The surface this antibody Fv covers on its target, a Fic family protein from Pseudomonadota, consists mainly of two helices and the loop between them, with a further helix alongside. Every structure here is computed, and every change in binding is a prediction rather than a measurement.

Target sequence: MREAGDTDQVSDQVKMLLEAIGNSELSGSELMNALGFSHRPTFRANYLNPAMESGWLDRTQPGSPRSPTQRYRLSEKARIWLQTRNEA

Starting Fv: VH: QVQLVESGGGVVQPGRSLRLSCAASGFDFRKQAIHWVRQAPGKGLEWVALIGAVPSHKYYADSVKGRFTISRDNSKNTVYLQVNTLRAEDTALYYCARLSPYTEYQESIGFEYWGQGTLVTVSS VL: QSVLTQPPSVSAAPGQMVTISCSGSSSNIGRFGVSWYQHLPGTAPKLLIYDNNKRLSGIPDRFSGSKSGTSVTLGITGLQTGDEADYYCGTQDLSVPGHVFGGGTKLTVL

Folding the sequences together gives this model.
Amino acid sequence: MREAGDTDQVSDQVKMLLEAIGNSELSGSELMNALGFSHRPTFRANYLNPAMESGWLDRTQPGSPRSPTQRYRLSEKARIWLQTRNEA
Amino acid sequence: QVQLVESGGGVVQPGRSLRLSCAASGFDFRKQAIHWVRQAPGKGLEWVALIGAVPSHKYYADSVKGRFTISRDNSKNTVYLQVNTLRAEDTALYYCARLSPYTEYQESIGFEYWGQGTLVTVSS
Amino acid sequence: QSVLTQPPSVSAAPGQMVTISCSGSSSNIGRFGVSWYQHLPGTAPKLLIYDNNKRLSGIPDRFSGSKSGTSVTLGITGLQTGDEADYYCGTQDLSVPGHVFGGGTKLTVL
């Protein structure tokens, strides 16, 4: 169930990640290549970590958060948000 | 082997338009962002625009915002730069470029792949 | 007028060494890794150094890079006539969506 205001409060940074991942699973490096980032610490601090902390992305290896093979996919909240926005 | 080939440059009058093309090969075009960088005569390099792997992800330098439009056609492995309302200061050699692929060991990367450029001359 | 400042030219004889400086600020060089490009007449720019001091594969070790604070330096030893080119530094800047470049340094090998 979508919370009130979630659809209207998604930052441009989060939207960018959600659209790039879609129904796929991508590593941090794959996301950076797809979105044209050239600085990993900025990508992690300003895009990836905030999206993770706000519940928009899930880790494919949640038991190993620092895994070098870590990939990311949309959370259920993110999938609903993206689907609902496209239907509006 | 990665290749980028620009085309569509020419001599045009101020206020006119051109469409520049960047044909890509040798990599999975659908997974990569592509950039445009230009060099005016006697000047240095200037970043112009970027389009992400998702075509809605577009960013422009302030100097061209509102006049230039970047797009891509993944079925043709091609990025376009529509250059409208051209001014004398837009005269430049226009390159398309791609960043080095990230590995887990780099913090920053640079533009590893470039085309040979296409020349736009804005002259009355 | 570039965000990043480079000397307009440097020169040295074959076999000698030169350095090329690139000065910026805390919003660019002080925050992001710097790349160096060689631009030979009639060719595309060529990436030499990324992340301040890392050579791209295939670049000879006579090319080196370093960073101190908000400045970086490209070093070229054992100069060859084929090194005659324009050299650019480039990096990100907090104030722009893309990249910024130095104005370029013309290297003449005499």
């Amino acid at each position: 169930m979508r919370e009130a205001g979630d659809t209207d409060q998604v930052s441009d940074q989060v939207k960018m990640l959600l659209e790039a991942i879609g129904n796929s699973e991508l590593s941090g490096s794959e996301l950076m290549n797809a979105l044209g980032f050239s600085h990993r610490p900025t990508f992690r601090a300003n895009y990836l970590n905030p999206a993770m902390e706000s519940g928009w992305l899930d880790r494919t290896q949640p038991g190993s958060p620092r895994s070098p093979t870590q990939r990311y996919r949309l959370s259920e909240k993110a999938r609903i948000w993206l689907q609902t926005r496209n239907e509006a | 082997q990665v290749q980028l080939v620009e085309s569509g440059g020419g001599v045009v009058q101020p206020g006119r338009s051109l469409r520049l093309s960047c044909a890509a090969s040798g990599f999975d075009f659908r997974k990569q962002a592509i950039h445009w960088v230009r060099q005016a005569p006697g000047k240095g390099l200037e970043w112009v625009a970027l389009i992400g792997a998702v075509p809605s992800h577009k960013y422009y330098a302030d100097s061209v915002k509102g006049r230039f439009t970047i797009s891509r056609d993944n079925s043709k492995n091609t990025v376009y730069l529509q250059v409208n309302t051209l001014r004398a200061e837009d005269t430049a050699l226009y390159y398309c470029a791609r960043l080095s692929p990230y590995t887990e060991y780099q913090e920053s990367i640079g533009f590893e792949y470039w085309g040979q450029g296409t020349l736009v001359t804005v002259s009355s | 007028q570039s965000v990043l400042t480079q000397p307009p030219s440097v020169s040295a004889a074959p076999g000698q060494m030169v350095t090329i400086s690139c000065s910026g600020s805390s919003s660019n060089i002080g925050r992001f890794g710097v790349s160096w490009y060689q631009h030979l007449p009639g060719t595309a720019p060529k990436l030499l150094i990324y992340d301040n001091n890392k050579r791209l594969s295939g670049i000879p070790d006579r090319f080196s890079g370093s960073k101190s604070g908000t400045s970086v330096t490209l070093g070229i030893t054992g100069l060859q006539t084929g090194d005659e080119a324009d050299y650019y530094c480039g990096t990100q800047d907090l104030s722009v969506p893309g990249h910024v470049f130095g104005g370029g340094t013309k290297l003449t090998v005499l």

Residues are numbered sequentially along each chain. Heavy CDR-H1 and CDR-H2 meet the helix ending at target N33, A34 and L35, and CDR-H2 also reaches target M16, E19 and A20. CDR-H3 runs along target G36 to P41, while the light chain touches target S38 and H39. Each candidate is compared with the parent sequence, the best design up to that point.

The first candidate, heavy A33I with L99I, comes out far behind in the prediction. In the parent, heavy A33 makes a backbone hydrogen bond with target N33, and heavy L99 rests on target G36 and S38. The candidate cannot be placed reliably, so its contacts are unknown. Isoleucine branches close to the backbone and may crowd either site.

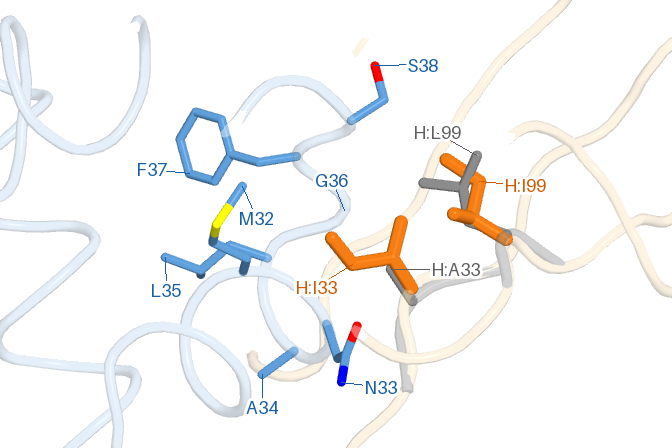
Heavy A33I and L99I laid onto the parent's pose beside target M32 to S38, with old side chains gray, new ones orange and target residues blue. Here and below, any dashes link polar atoms that lie close in one sampled model; the text counts only contacts that most of the models share.

Heavy S56L, P101N and I109P together are predicted to weaken binding greatly, leaving no dependable model of the complex. Heavy S56 hydrogen-bonds to target E19 in the parent, heavy P101 grazes target N33, and heavy I109 pairs its backbone with target S38. Leucine has no hydroxyl and proline no backbone NH, so two hydrogen bonds may be at risk.

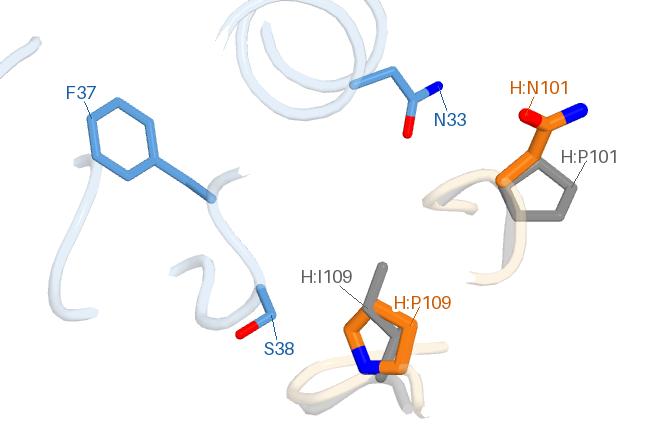
Heavy I109P and P101N near target N33, F37 and S38.

With heavy H35G and Y102Q, computed binding goes down sharply. Heavy H35 only brushes target G36, whereas heavy Y102 lies against target S29, M32, S38 and R40 and hydrogen-bonds to target N33 and the backbone of S38 and H39. The candidate's position is uncertain. Glycine could leave a cavity beneath the binding loops, but the two effects cannot be separated.

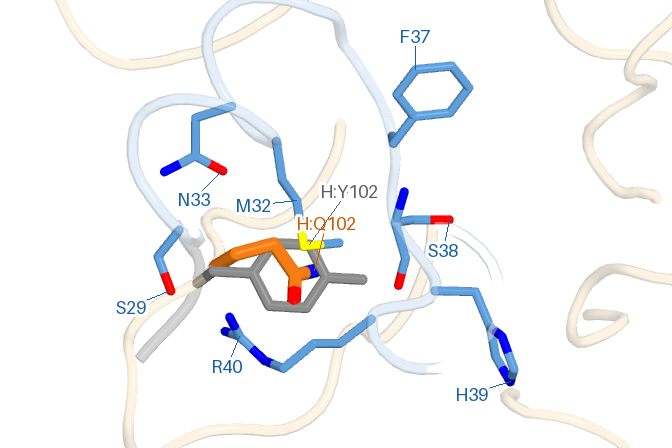
Heavy Y102Q among target S29, M32, N33 and F37 to R40.

Pairing heavy G52I with I109M also puts the candidate far behind in the prediction, without a trustworthy binding geometry. Heavy G52 sits just within reach of target A34, perhaps with no room for a side chain. Methionine keeps the backbone NH at heavy 109 but changes the shape presented to target S38.

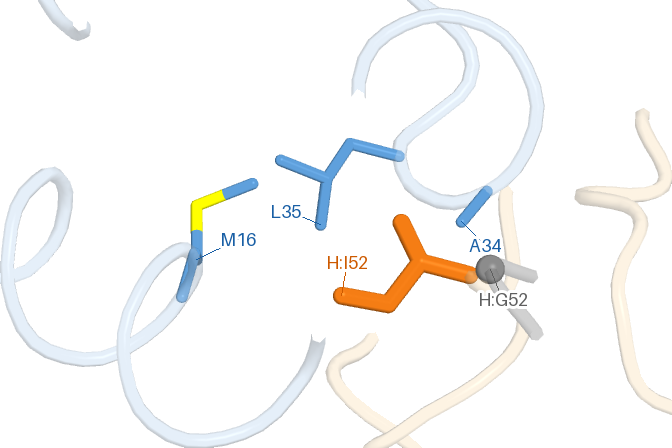
Heavy G52I beside target M16, A34 and L35.

Heavy P101K with Y102Q comes out ahead in the prediction and becomes the parent sequence. The lysine, like the proline, hardly contacts target N33. Heavy Q102 keeps the backbone bond to target N33, lies against S29, M32 and N33, and hydrogen-bonds to the backbone of F37 instead of S38 and H39. The backbones of heavy T103 and E104 now bond to target S29 and heavy Q32 meets target N33, although light H99 loses its bond to target S38. Removing the proline may let CDR-H3 settle against the helix. Y102Q is evidently tolerable, so its earlier showing probably reflects H35G or the neighboring proline.

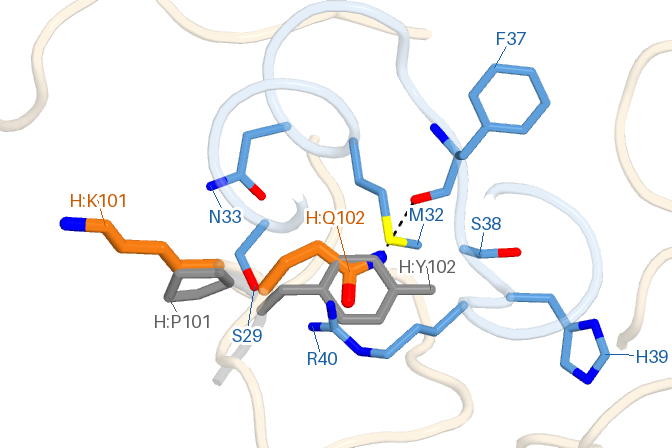
Heavy Y102Q and P101K with target S29, M32, N33 and F37 to R40.

Computed binding falls steeply for heavy S56T, S100A and S108N. Heavy T56 loses the serine's hydrogen bond to target E19, and heavy 100 stays marginal to target N33. Heavy N108 gains contact with target S38 and H39, including a bond to the H39 backbone, and heavy Y59 reaches target M16. Meanwhile heavy H57 and Q102 lose bonds to the backbone of target L35 and F37. These losses may outweigh the gains, though the contacts scarcely explain so large a drop.

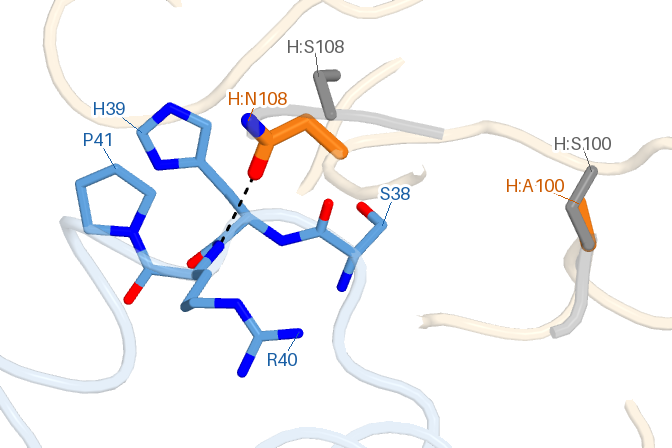
Heavy S108N and S100A beside target S38 to P41.

The combination of heavy A33P, E104S and S108T is predicted to weaken binding severely, and its placement is unresolved. Proline removes an NH where heavy A33 bonds backbone to backbone with target N33. Serine may be too short to reproduce the side-chain bonds of heavy E104 to target S29, while heavy S108 has only slight contact with target S38 and H39 to lose.

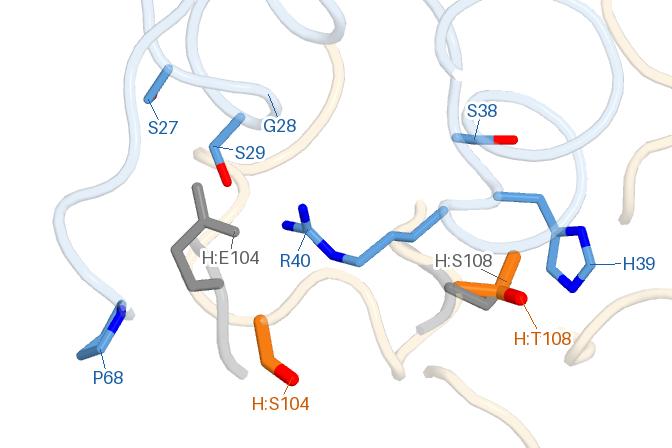
Heavy E104S and S108T laid onto the parent's pose, with target S27 to S29, S38 to R40 and P68.

Heavy A33P, A53L and H57I likewise finish far behind in the prediction, with no reliable complex. Besides repeating the proline, this candidate enlarges heavy A53, which sits against target A34 and shares a backbone bond with it. It also removes heavy H57, which covers target M16 and L35 and bonds to the L35 backbone. Crowding and lost hydrogen bonds are both plausible causes.

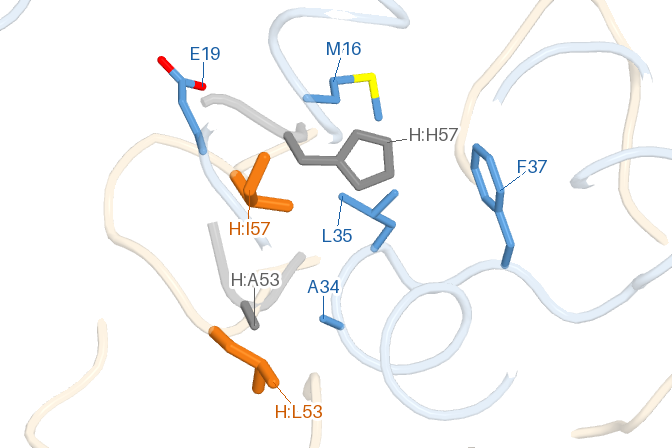
Heavy H57I and A53L near target M16, E19, A34, L35 and F37.

For light F32N with V96L, computed binding goes up, and both substitutions are carried forward. Light N32 keeps the phenylalanine's contact with target H39 and adds a hydrogen bond to target T42, suggesting that an amide suits this polar patch. Light L96 just reaches target Y47, where valine had no lasting contact. Heavy H57 takes over target E19 and A20 from heavy V54 and bonds to E19, while heavy K31 loses a backbone bond to target A34. The gain therefore need not be purely local.

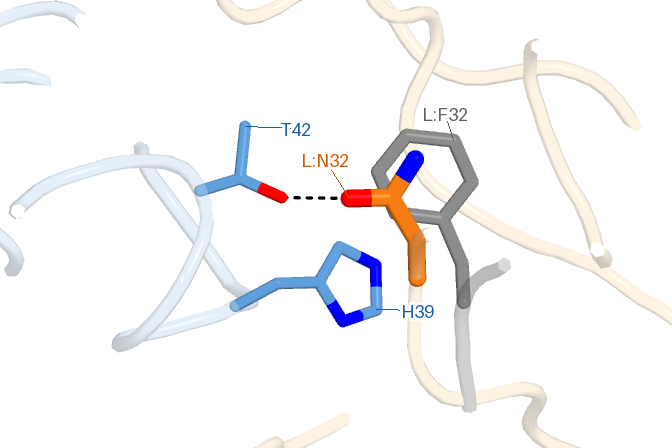
Light F32N beside target H39 and T42.

Heavy Q32F, E107N and I109V are predicted to strengthen binding, and all three enter the parent sequence. Heavy F32 rests on target N33 as the glutamine did. Heavy N107 retains the backbone pairing with target R40 and the contact with P41, adding a backbone bond to H39. Heavy V109 preserves both the packing and the backbone bond at target S38. Heavy K31 regains its bond to target A34 and heavy S108 settles on target H39, while heavy Q102 leaves target R40. Shorter side chains may seat CDR-H3 more closely, but no substitution is tested alone.

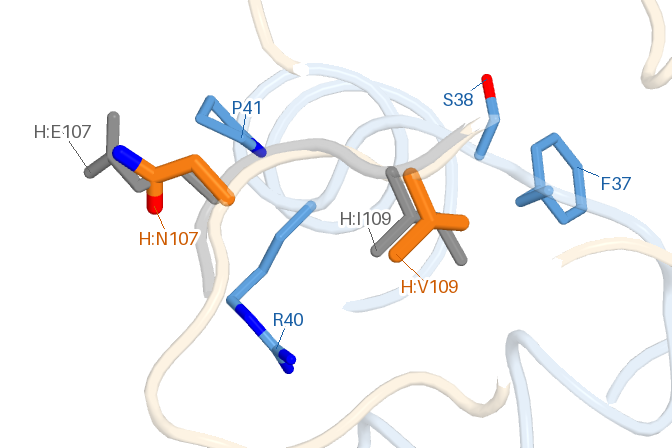
Heavy E107N and I109V along target F37, S38, R40 and P41.

Heavy S56A with Y59F leaves computed binding about the same, and the parent is kept. Heavy S56 now only skims target E19, and alanine gives up that contact. Heavy F59 lies on target M16 as tyrosine does, so neither hydroxyl appears important here.

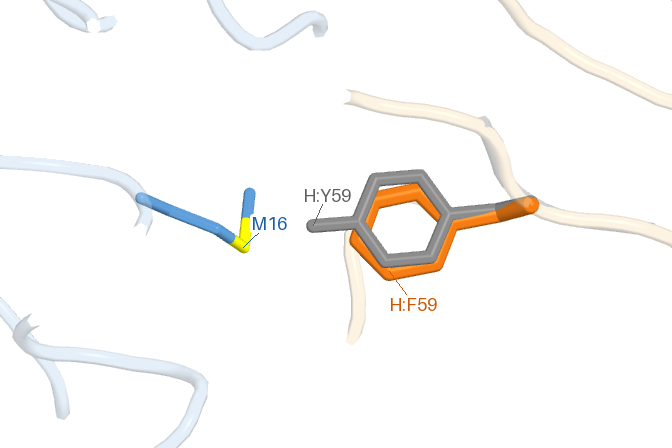
Heavy Y59F against target M16.

The prediction for heavy Q102N with E104W is level with the parent, which stays. Heavy N102 keeps its hold on target S29, M32 and N33 and adds hydrogen bonds to N33 and the F37 backbone. Heavy W104 keeps its backbone bond to target S29 and reaches P68, but gives up the glutamate's side-chain bonds to S29 and its salt bridge with target R40. Heavy T103 also loses its bond to target S29. Gains and losses may cancel.

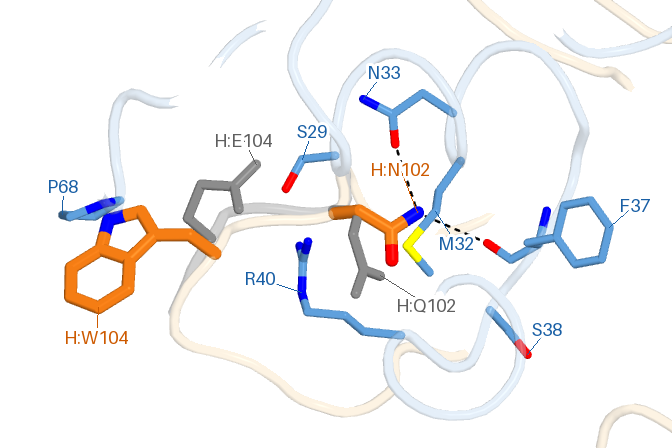
Heavy Q102N and E104W with target S29, M32, N33, F37, S38, R40 and P68.

Heavy L99K with light S95Y comes out behind in the prediction. Light 95 makes no sustained target contact in either form, which points tentatively to the lysine. It replaces leucine's packing on target G36 with a hydrogen bond to that backbone and adds another to target S38. These bonds may not repay the cost of taking a charge out of water.

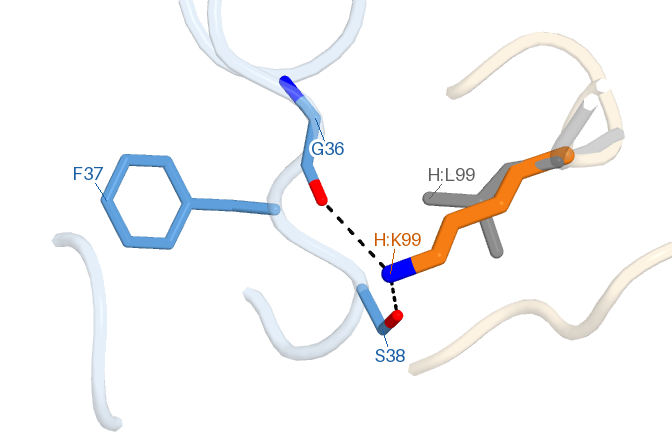
Heavy L99K beside target G36, F37 and S38.

Computed binding hardly moves with heavy S56N and Y59P, so neither is retained. Heavy 56 remains at the fringe of target E19, and the proline abandons target M16. Heavy H57 releases target E19 and A20, but heavy V54 returns to A20, and heavy A33 and H35 meet target L35 and G36. This edge seems to allow alternative arrangements.

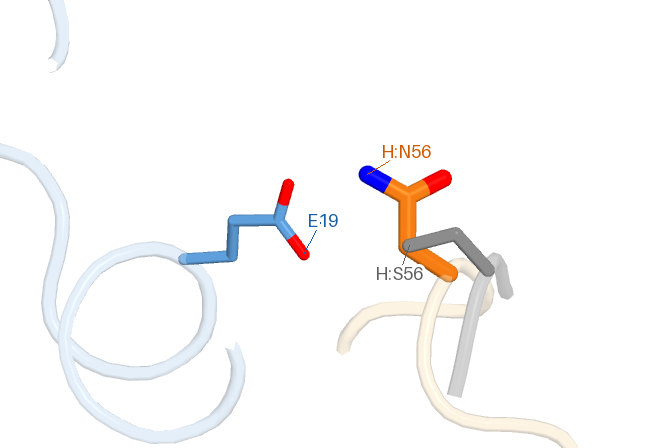
Heavy S56N near target E19.

Light R31N with P97I makes no clear difference to predicted binding, and the parent stands. Light 31 bonds to target H39 and T42 through its backbone, which asparagine supplies equally well. Light 97 trades target F37 for M16, apparently an even exchange of nonpolar contacts, and light L94 picks up target T42.

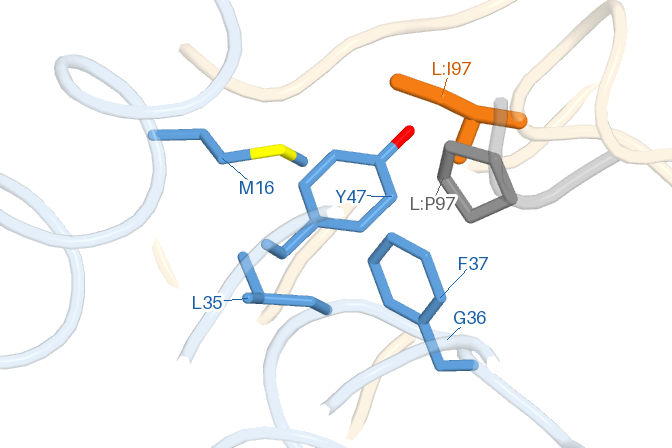
Light P97I among target M16, L35, G36, F37 and Y47.

The best design overall carries heavy Q32F, P101K, Y102Q, E107N and I109V with light F32N and V96L. It comes out far ahead of the starting Fv in the prediction, and its interface is modelled with confidence.

Final Fv: VH: QVQLVESGGGVVQPGRSLRLSCAASGFDFRKFAIHWVRQAPGKGLEWVALIGAVPSHKYYADSVKGRFTISRDNSKNTVYLQVNTLRAEDTALYYCARLSKQTEYQNSVGFEYWGQGTLVTVSS VL: QSVLTQPPSVSAAPGQMVTISCSGSSSNIGRNGVSWYQHLPGTAPKLLIYDNNKRLSGIPDRFSGSKSGTSVTLGITGLQTGDEADYYCGTQDLSLPGHVFGGGTKLTVL

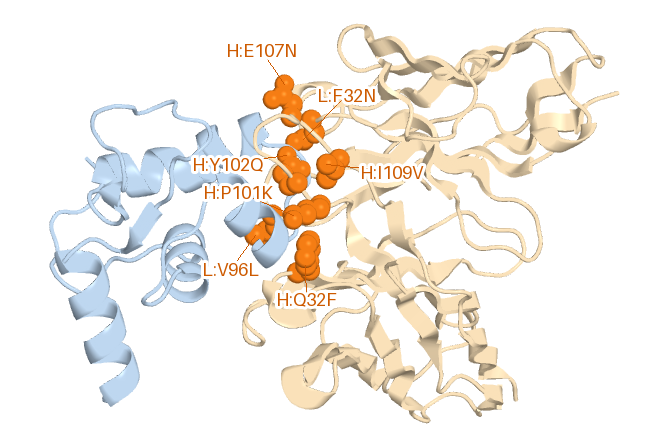
The final complex, with the target pale blue, the binder pale orange and side chains that differ from the start as orange spheres.

On this target, the predictions favor a binder built around backbone hydrogen bonds: heavy K31, A33 and A53 to target N33 and A34, heavy 102 to 104 to target N33 and S29, and heavy 106 to 109 to target S38, H39 and R40. The side chains that accompany them are small at heavy 33, 52 and 53, with lysine at 101, amides at 102 and 107, and a compact valine at 109. Heavy L99 provides uncharged packing on target G36 and S38, heavy H57 covers target M16 and L35, and light N32, Q92 and H99 supply polar partners for target T42 and S38. Heavy 59 and 104 and light 31 and 97 appear more permissive.

Since substitutions always come in groups, the cautions are provisional. The predictions favor avoiding proline at heavy 33 and 109, added bulk at heavy 33, 52 and 53, glycine at heavy 35, and a charge or branching near the backbone at heavy 99.